The target was bacterial polyribonucleotide nucleotidyltransferase, an enzyme that degrades RNA, represented here by a portion of its chain. The site lay across several β-strands, their connecting loops and a short helix, where hydrophobic side chains sat among charged and polar ones.

Target sequence: MKINPEKIRDVIGKGGAVIRAITEETGTTIDIKDDGTITIASVSGDAANAARARIESITADVEVGKIYDGTVLKLLDFGAIVSILPGRDGLLHISQIANERVNAVADYLKDGQKVRVKVLEADEKGRVRLSMKAVTAEEGGAGSAPGSAPA

The starting design was a helical minibinder of 71 residues: SPEGERILARFMERLMEEMGISRESLEILASFVKPGMPTRETLDSMVYVMEGEYRERMQRILEEVEREVRQ

Backbone model:
């Protein structure tokens, strides 16, 4: 498997603690090259798959265009800070809350509220921009499927 | 840098005066865009994450403040 080389230290962890936990938990041998190439050696395909899944969860990054189940952390005059992944937050701009004019963020959002948001932009500097109205447009009235009233 | 800090302070003053944005919201935004960043990079990021009229007005104000402080 291949990961972003910048994520290698996250997979290794302080003093190799993370990678040791993975190898001990799964019974695998893991080799990491400087280009992000990871080789997983195991007597069992199930063990190899477990190790791969563990590494993928550590190296996951924010994907542009993907929809996340987020939690509102803080309300601002012009939007809200929303958590979308552990340790990853984005800005939900007031213009992205609804398809109508939003005069006050607090009329639509509360601290701790669960919201579905789509990532409009994310860069390596950690700047993430989110949208609630883009989720609604993409799902197109998802609450009223044609099959919701079968005969 | 001292120049960047003066720009940031003046920028926040202008935003509060001209756009009515609270200091608390601006401080949270600055911390959000990149904790530990140099002040100059923080300024650019604060504008970059805005949209529409907010971004256009903030960008204009930042440019005016930069000229004012660098003079």
């Amino acid at each position: 498997m291949k990961i972003n080389p910048e994520k290698i230290r996250d997979v290794i962890g302080k003093g190799g603690a993370v990678i040791r936990a993975i190898t001990e938990e799964t019974g695998t041998t893991i080799d990491i090259k400087d280009d992000g190439t990871i080789t997983i050696a195991s007597v069992s395909g199930d063990a190899a798959n477990a190790a791969r899944a563990r590494i993928e969860s550590i190296t996951a990054d924010v994907e542009v265009g993907k929809i996340y189940d987020g939690t509102v952390l803080k309300l601002l005059d012009f939007g809200a800070i929303v958590s979308i992944l552990p340790g990853r937050d984005g800005l939900l701009h007031i213009s992205q809350i609804a398809n109508e004019r939003v005069n006050a963020v607090a009329d639509y959002l509360k601290d701790g509220q669960k919201v579905r948001v789509k990532v409009l932009e994310a860069d390596e500097k950690g700047r993430v921009r989110l949208s609630m109205k883009a989720v609604t447009a993409e799902e197109g009235g998802a609450g009223s499927a044609p099959g919701s009233a079968p005969a | 840098s001292p120049e960047g800090e003066r720009i940031l302070a003046r920028f926040m003053e202008r935003l509060m005066e001209e756009m009515g944005i609270s200091r608390e919201s601006l401080e949270i935004l600055a911390s959000f865009v990149k904790p530990g960043m140099p002040t100059r990079e923080t300024l650019d990021s604060m504008v970059y994450v805005m949209e529409g009229e907010y971004r256009e007005r903030m960008q204009r104000i930042l440019e005016e403040v930069e000229r004012e402080v660098r003079q």

All structures and binding outcomes described here were predicted by computation, and none came from an experiment. Each design was made from the running best, initially the starting sequence, and its edits were carried forward only if it ranked higher. Edited positions always belong to the binder.

## Design 1: A30→V and Y48→F

A30, in helix 2, had no steady contact with the target, while Y48, in helix 3, hydrogen-bonded to target E121 and lay against E121 and R127. Together, A30→V and Y48→F were predicted to be neutral. V30 also made no lasting contact, and F48 rested on target D123, R127 and R129. The tyrosine's hydrogen bond therefore seemed dispensable, or was offset by the new ring contacts.

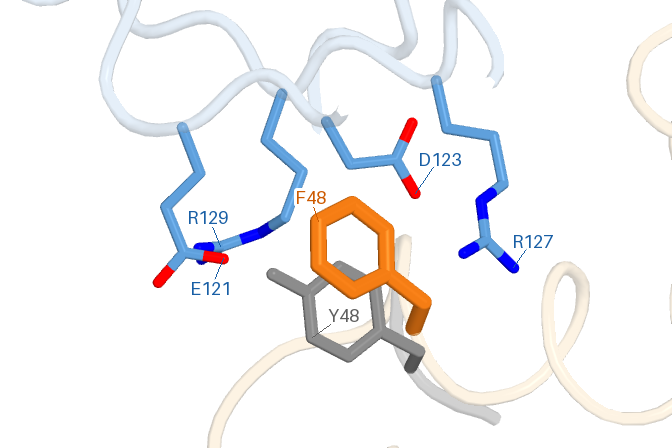
Y48→F is shown near target E121, D123, R127 and R129, with the old side chain in gray, the new one in orange and target residues in blue. Each close-up shows one of several predicted models, with close polar atoms joined by dashes; the description keeps to bonds found in a majority of the models.

## Design 2: V49→D

V49→D put a charge on helix 3 where valine had touched target L91 and R129. The design ranked lower, and no reliable bound structure emerged. The cost of burying a carboxylate against leucine probably outweighed any attraction to the arginine.

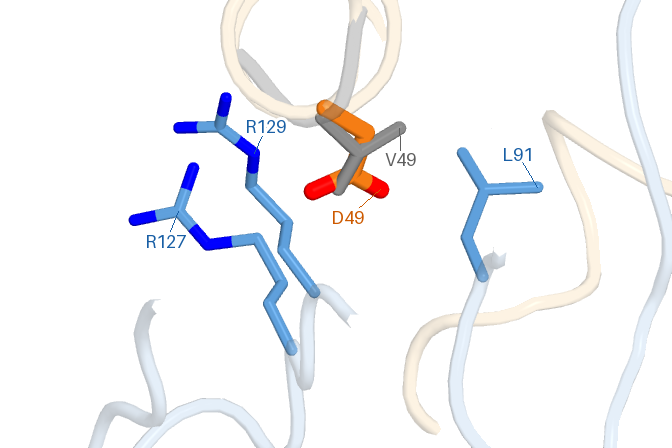
V49→D is shown with target L91, R127 and R129.

## Design 3: L29→V and Y54→V

L29→V and Y54→V shortened two side chains that met target F78, from helices 2 and 4 respectively; Y54 also touched target H93. The calculation strongly disfavored the pair and could not place the binder with confidence. Valine has a shorter reach and is a modest helix former, so the enclosure of F78 may have opened, although neither edit could be blamed alone.

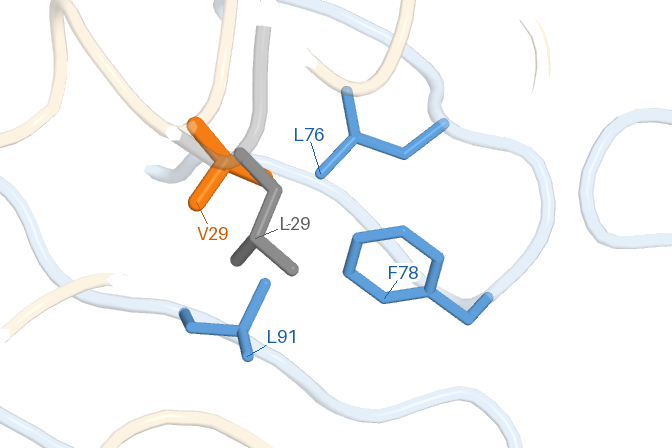
L29→V is shown with target L76, F78 and L91.

## Design 4: Y48→W

Y48→W enlarged the ring that had contacted target E121 and R127. The ranking was essentially unchanged. W48 lay against target E121, R127 and R129 without the hydrogen bond, suggesting that this position had room for aromatic rings of different sizes.

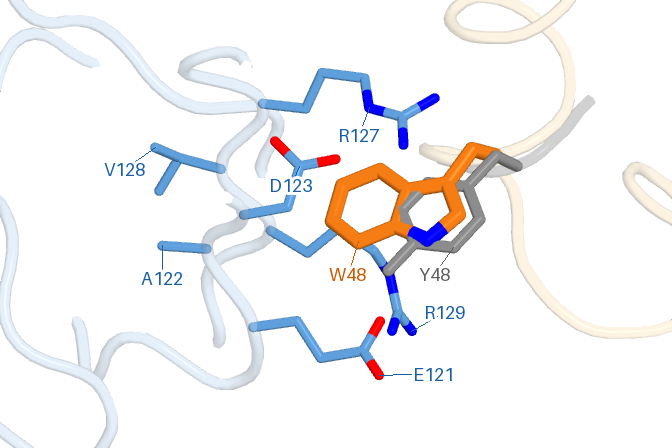
Y48→W is shown with target E121, D123, R127, R129 and their neighbors.

## Design 5: F32→V and M50→S

F32→V and M50→S altered two loop residues: F32 had covered target I81, D89, G90 and L91, and M50 had leaned on target F78. The result was a poorer predicted binder, whose position on the target was uncertain. Loss of hydrophobic contact was a plausible cause, but the share of each edit was unresolved.

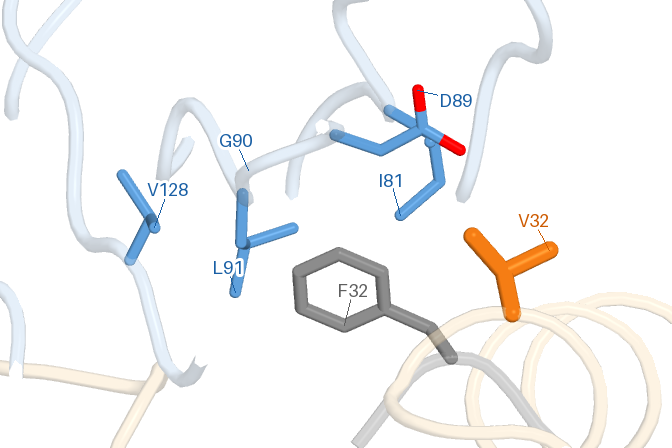
F32→V is shown with target I81, D89, G90, L91 and V128.

## Design 6: E51→R and Y54→L

E51→R reversed the charge of a loop residue that touched target H93, hydrogen-bonded to target S95 and Q96, and formed a salt bridge with target R129. Y54→L removed the ring beside target F78 and H93. This combination was predicted to be deleterious, and its new contacts could not be established. Arginine may have been repelled by R129, leucine may have filled the ring's space poorly, or both.

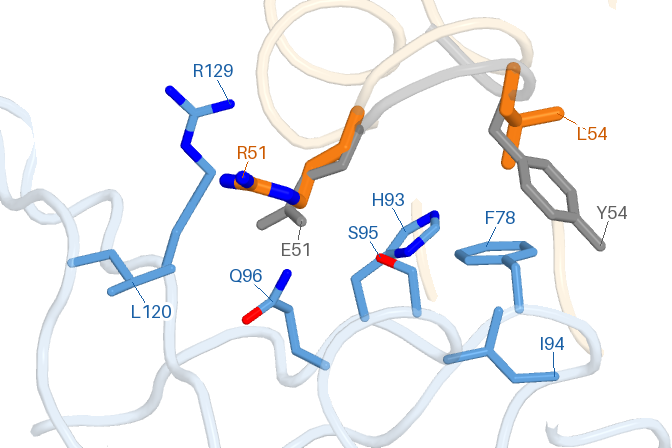
E51→R and Y54→L are shown with target residues including F78, H93, S95, Q96 and R129.

## Design 7: I28→M and S45→E

I28, in helix 2, sat against target K74 and L76, and S45, in helix 3, against target R127. With I28→M and S45→E, the design ranked about level with the running best. M28 kept the same partners, and E45 added a salt bridge to R127. Elsewhere, binder E24 paired with target K74 and binder S25 reached target F78. The extra contacts brought no clear gain, perhaps because exposed ion pairs often barely repay the cost of displacing water.

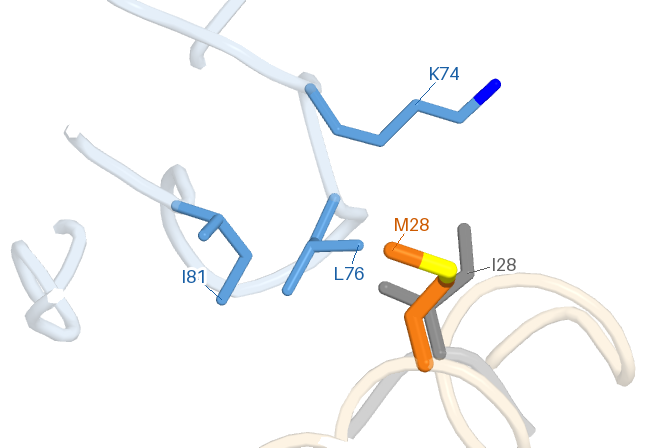
I28→M is shown with target K74, L76 and I81.

## Design 8: I21→K

I21→K replaced a loop isoleucine that rested on target F78. The design ranked far lower and yielded no dependable model of the complex. This single edit suggested that the position needed a nonpolar side chain, since lysine's charge is costly to shield from water.

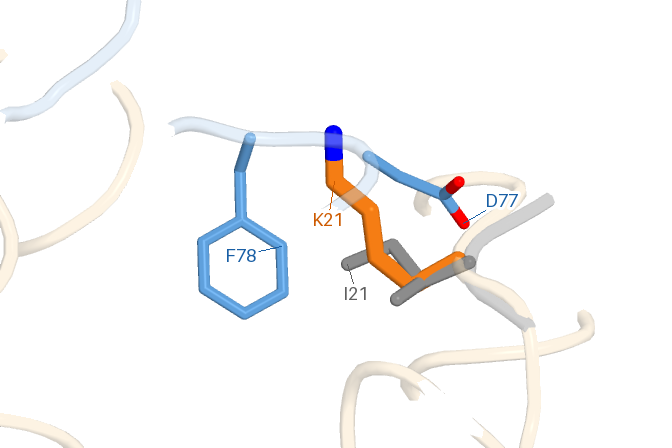
I21→K is shown with target D77 and F78.

## Design 9: I28→T and E51→D

I28→T put a smaller, more polar residue beside target K74 and L76. E51→D shortened the acid that engaged target H93, S95, Q96 and R129. The calculation was indifferent to the pair. T28 retained both neighbors, D51 kept the hydrogen bonds and salt bridge, and the backbone of binder M50 gained a hydrogen bond to R129. At position 51, keeping the carboxylate seemed to matter more than its exact reach.

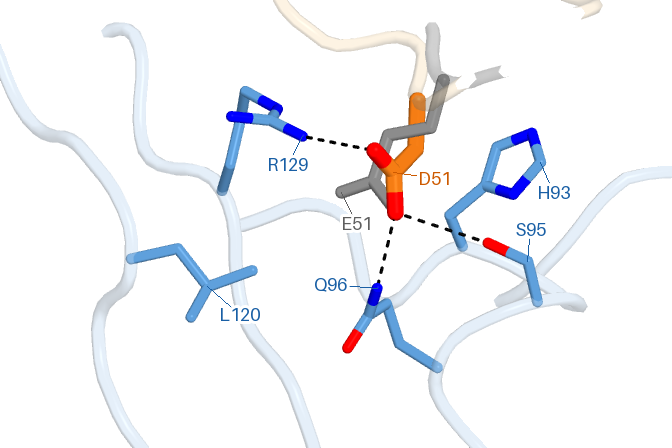
E51→D is shown with target H93, S95, Q96, L120 and R129.

## Design 10: S25→F

S25→F replaced a helix 2 serine that nestled against target L76 and D77, hydrogen-bonding to both the backbone and side chain of D77. It gave a much poorer predicted binder, with no well-defined placement. Phenylalanine could not supply those hydrogen bonds, and its bulk probably crowded the helix away from the target.

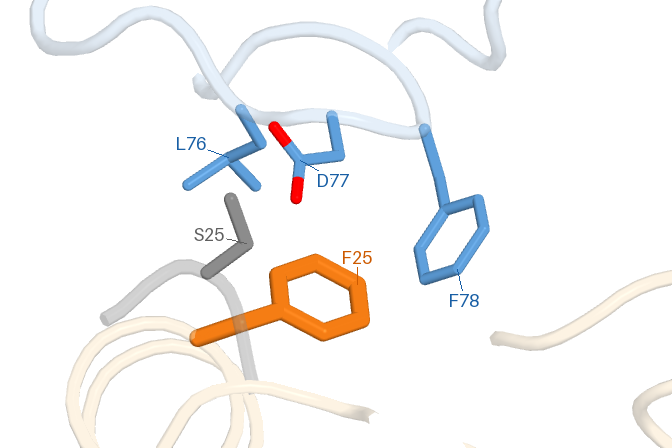
S25→F is shown with target L76, D77 and F78.

## Design 11: Y48→H

Y48→H put a smaller, polar ring in place of the tyrosine that touched target R127 and hydrogen-bonded to target E121. The calculation favored it, and this design became the running best. H48 only grazed target R127 and R129, while binder E24 gained a salt bridge to target K74 and binder S25 met target F78. Both of those contacts had also appeared in the neutral design 7, so the contacts did not readily explain the gain.

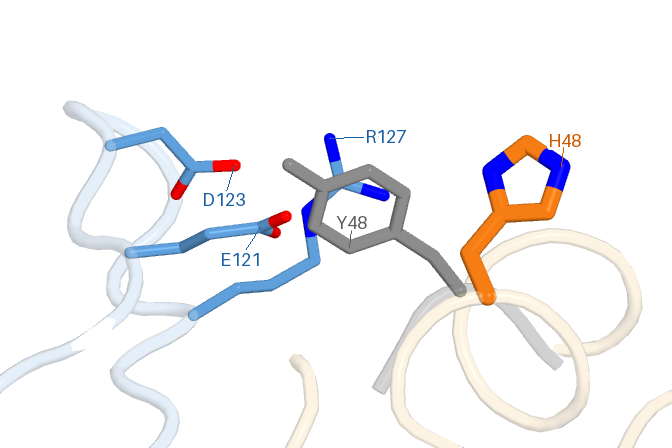
Y48→H is shown with target E121, D123 and R127.

## Design 12: I28→R and V33→R

I28→R and V33→R added positive charges where I28 had touched target K74 and L76 and where V33, in a loop, had brushed target K125 and R127. The pair was predicted to be strongly deleterious. R28 kept its neighbors but brought its charge close to that of K74, and R33 scarcely reached R127. Repulsion from these basic residues was a likely cause, though the edits were not tested separately.

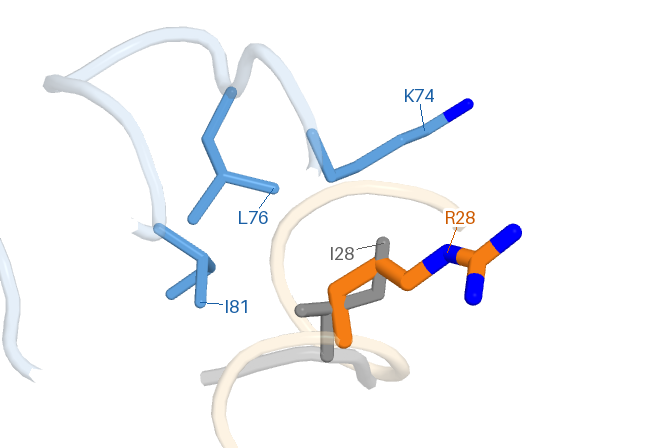
I28→R is shown with target K74, L76 and I81.

## Design 13: E24→R and M50→Q

In the running best, E24 of helix 2 formed a salt bridge with target K74, and M50 lay against target F78 and H93. The design with E24→R and M50→Q ranked higher, and both edits were carried forward alongside H48. R24 hydrogen-bonded to the backbone of target L75, while Q50 stayed against F78 and hydrogen-bonded to H93. Binder S25 lost its contact with F78. Either new hydrogen bond, or both, may have outweighed the lost contacts.

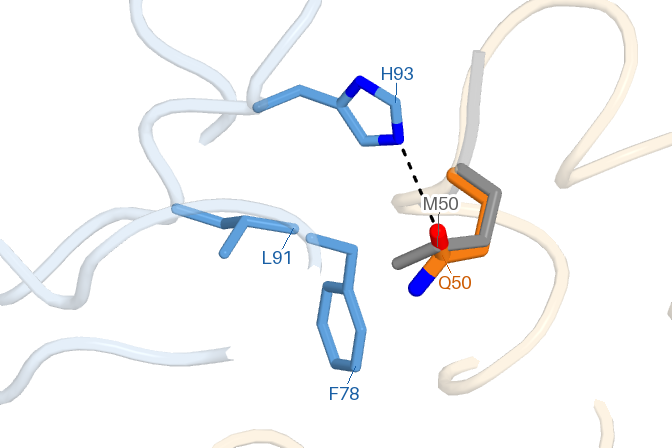
M50→Q is shown with target F78, L91 and H93.

## Design 14: V33→P

V33→P changed a loop residue that made only glancing contact with target R127. The edit was predicted to be beneficial and joined the running best. P33 settled against target G126 and R127. Binder I28, H48 and Y54 gained contacts with target I81, R127 and I94 respectively, although binder E41 lost a salt bridge to target K125. Proline restricts the backbone and may have held the loop in a shape that seated the binder more closely.

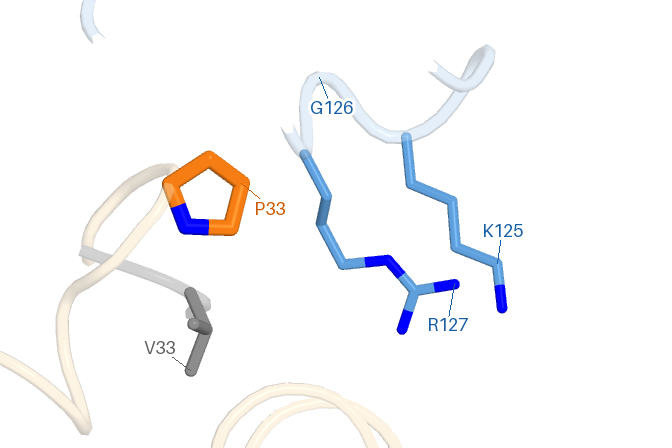
V33→P is shown with target K125, G126 and R127, with the old binder laid onto the new pose.

## Design 15: G20→Y

G20→Y added a large ring at a loop glycine that had hardly reached target D77. This design ranked far below the running best. Y20 was similarly marginal to the interface, yet binder H48 no longer lay against target E121, and binder E51 lost its packing and backbone hydrogen bond with target H93. Glycine permits backbone angles unfavorable to other residues, so a distorted loop might have shifted the binder.

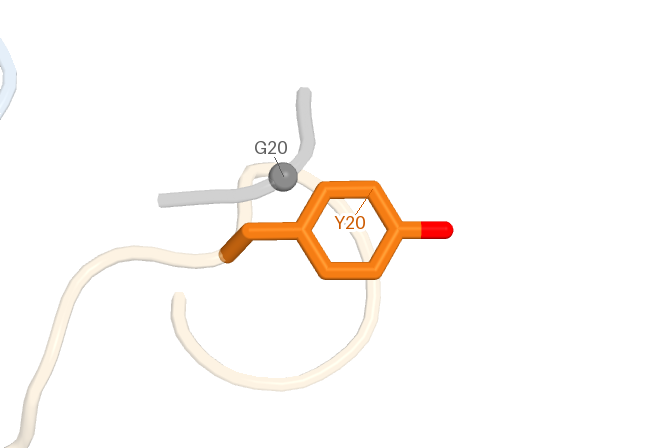
G20→Y is shown, with no target residue close enough to be drawn.

## Design 16: R55→E

R55→E reversed the charge of a helix 4 arginine that sat near the likewise positive target R129. The edit was strongly disfavored by the calculation, which produced no trustworthy bound arrangement. Simple charge pairing would have suggested the opposite, and the interface contacts did not explain the result. One possibility was that E55 repelled nearby acids within the binder, such as E51.

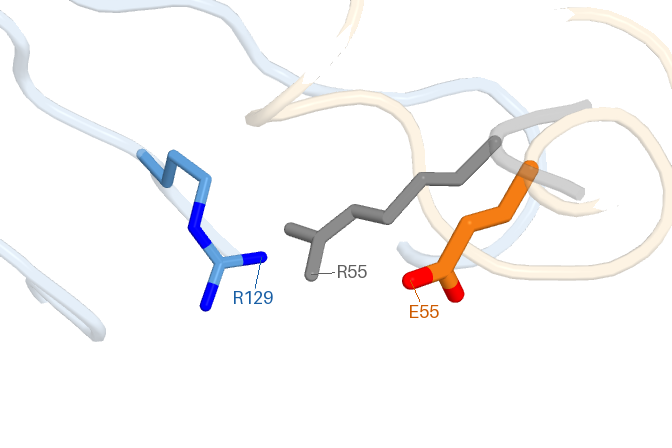
R55→E is shown with target R129, with the variant laid onto the earlier design's pose.

## The overall best design

Design 14 was the overall best. It carried E24→R, V33→P, Y48→H and M50→Q, and it was a far better predicted binder than the start, with a confidently modelled interface.

Final sequence: SPEGERILARFMERLMEEMGISRRSLEILASFPKPGMPTRETLDSMVHVQEGEYRERMQRILEEVEREVRQ

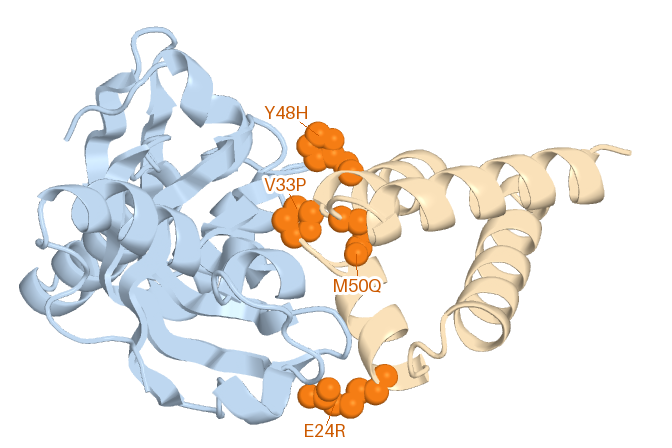
The whole final complex is shown with the target in pale blue, the binder in pale orange and the side chains that differ from the start as orange spheres.

## What the target wanted from a binder

The predictions favored hydrophobic cover for target F78, supplied by binder I21, L29 and Y54, with binder F32 and V49 over the neighboring patch around target L91. The evidence for positions 29, 32 and 54 came only from paired edits. Polar anchors flanked this core: binder S22 and the small S25 hydrogen-bonded to target D77, and an acid at binder position 51 engaged target S95, Q96 and R129.

Around these anchors, the calculation preferred proline at binder position 33, histidine over larger rings at 48, and arginine at 24 together with glutamine at 50. Position 28 tolerated the uncharged side chains tried. The predictions argued against lysine at 21, aspartate at 49, a bulky ring at 20 or 25, and arginines at 28 and 33 together. They also favored keeping R55 over glutamate, despite the like charge nearby on the target.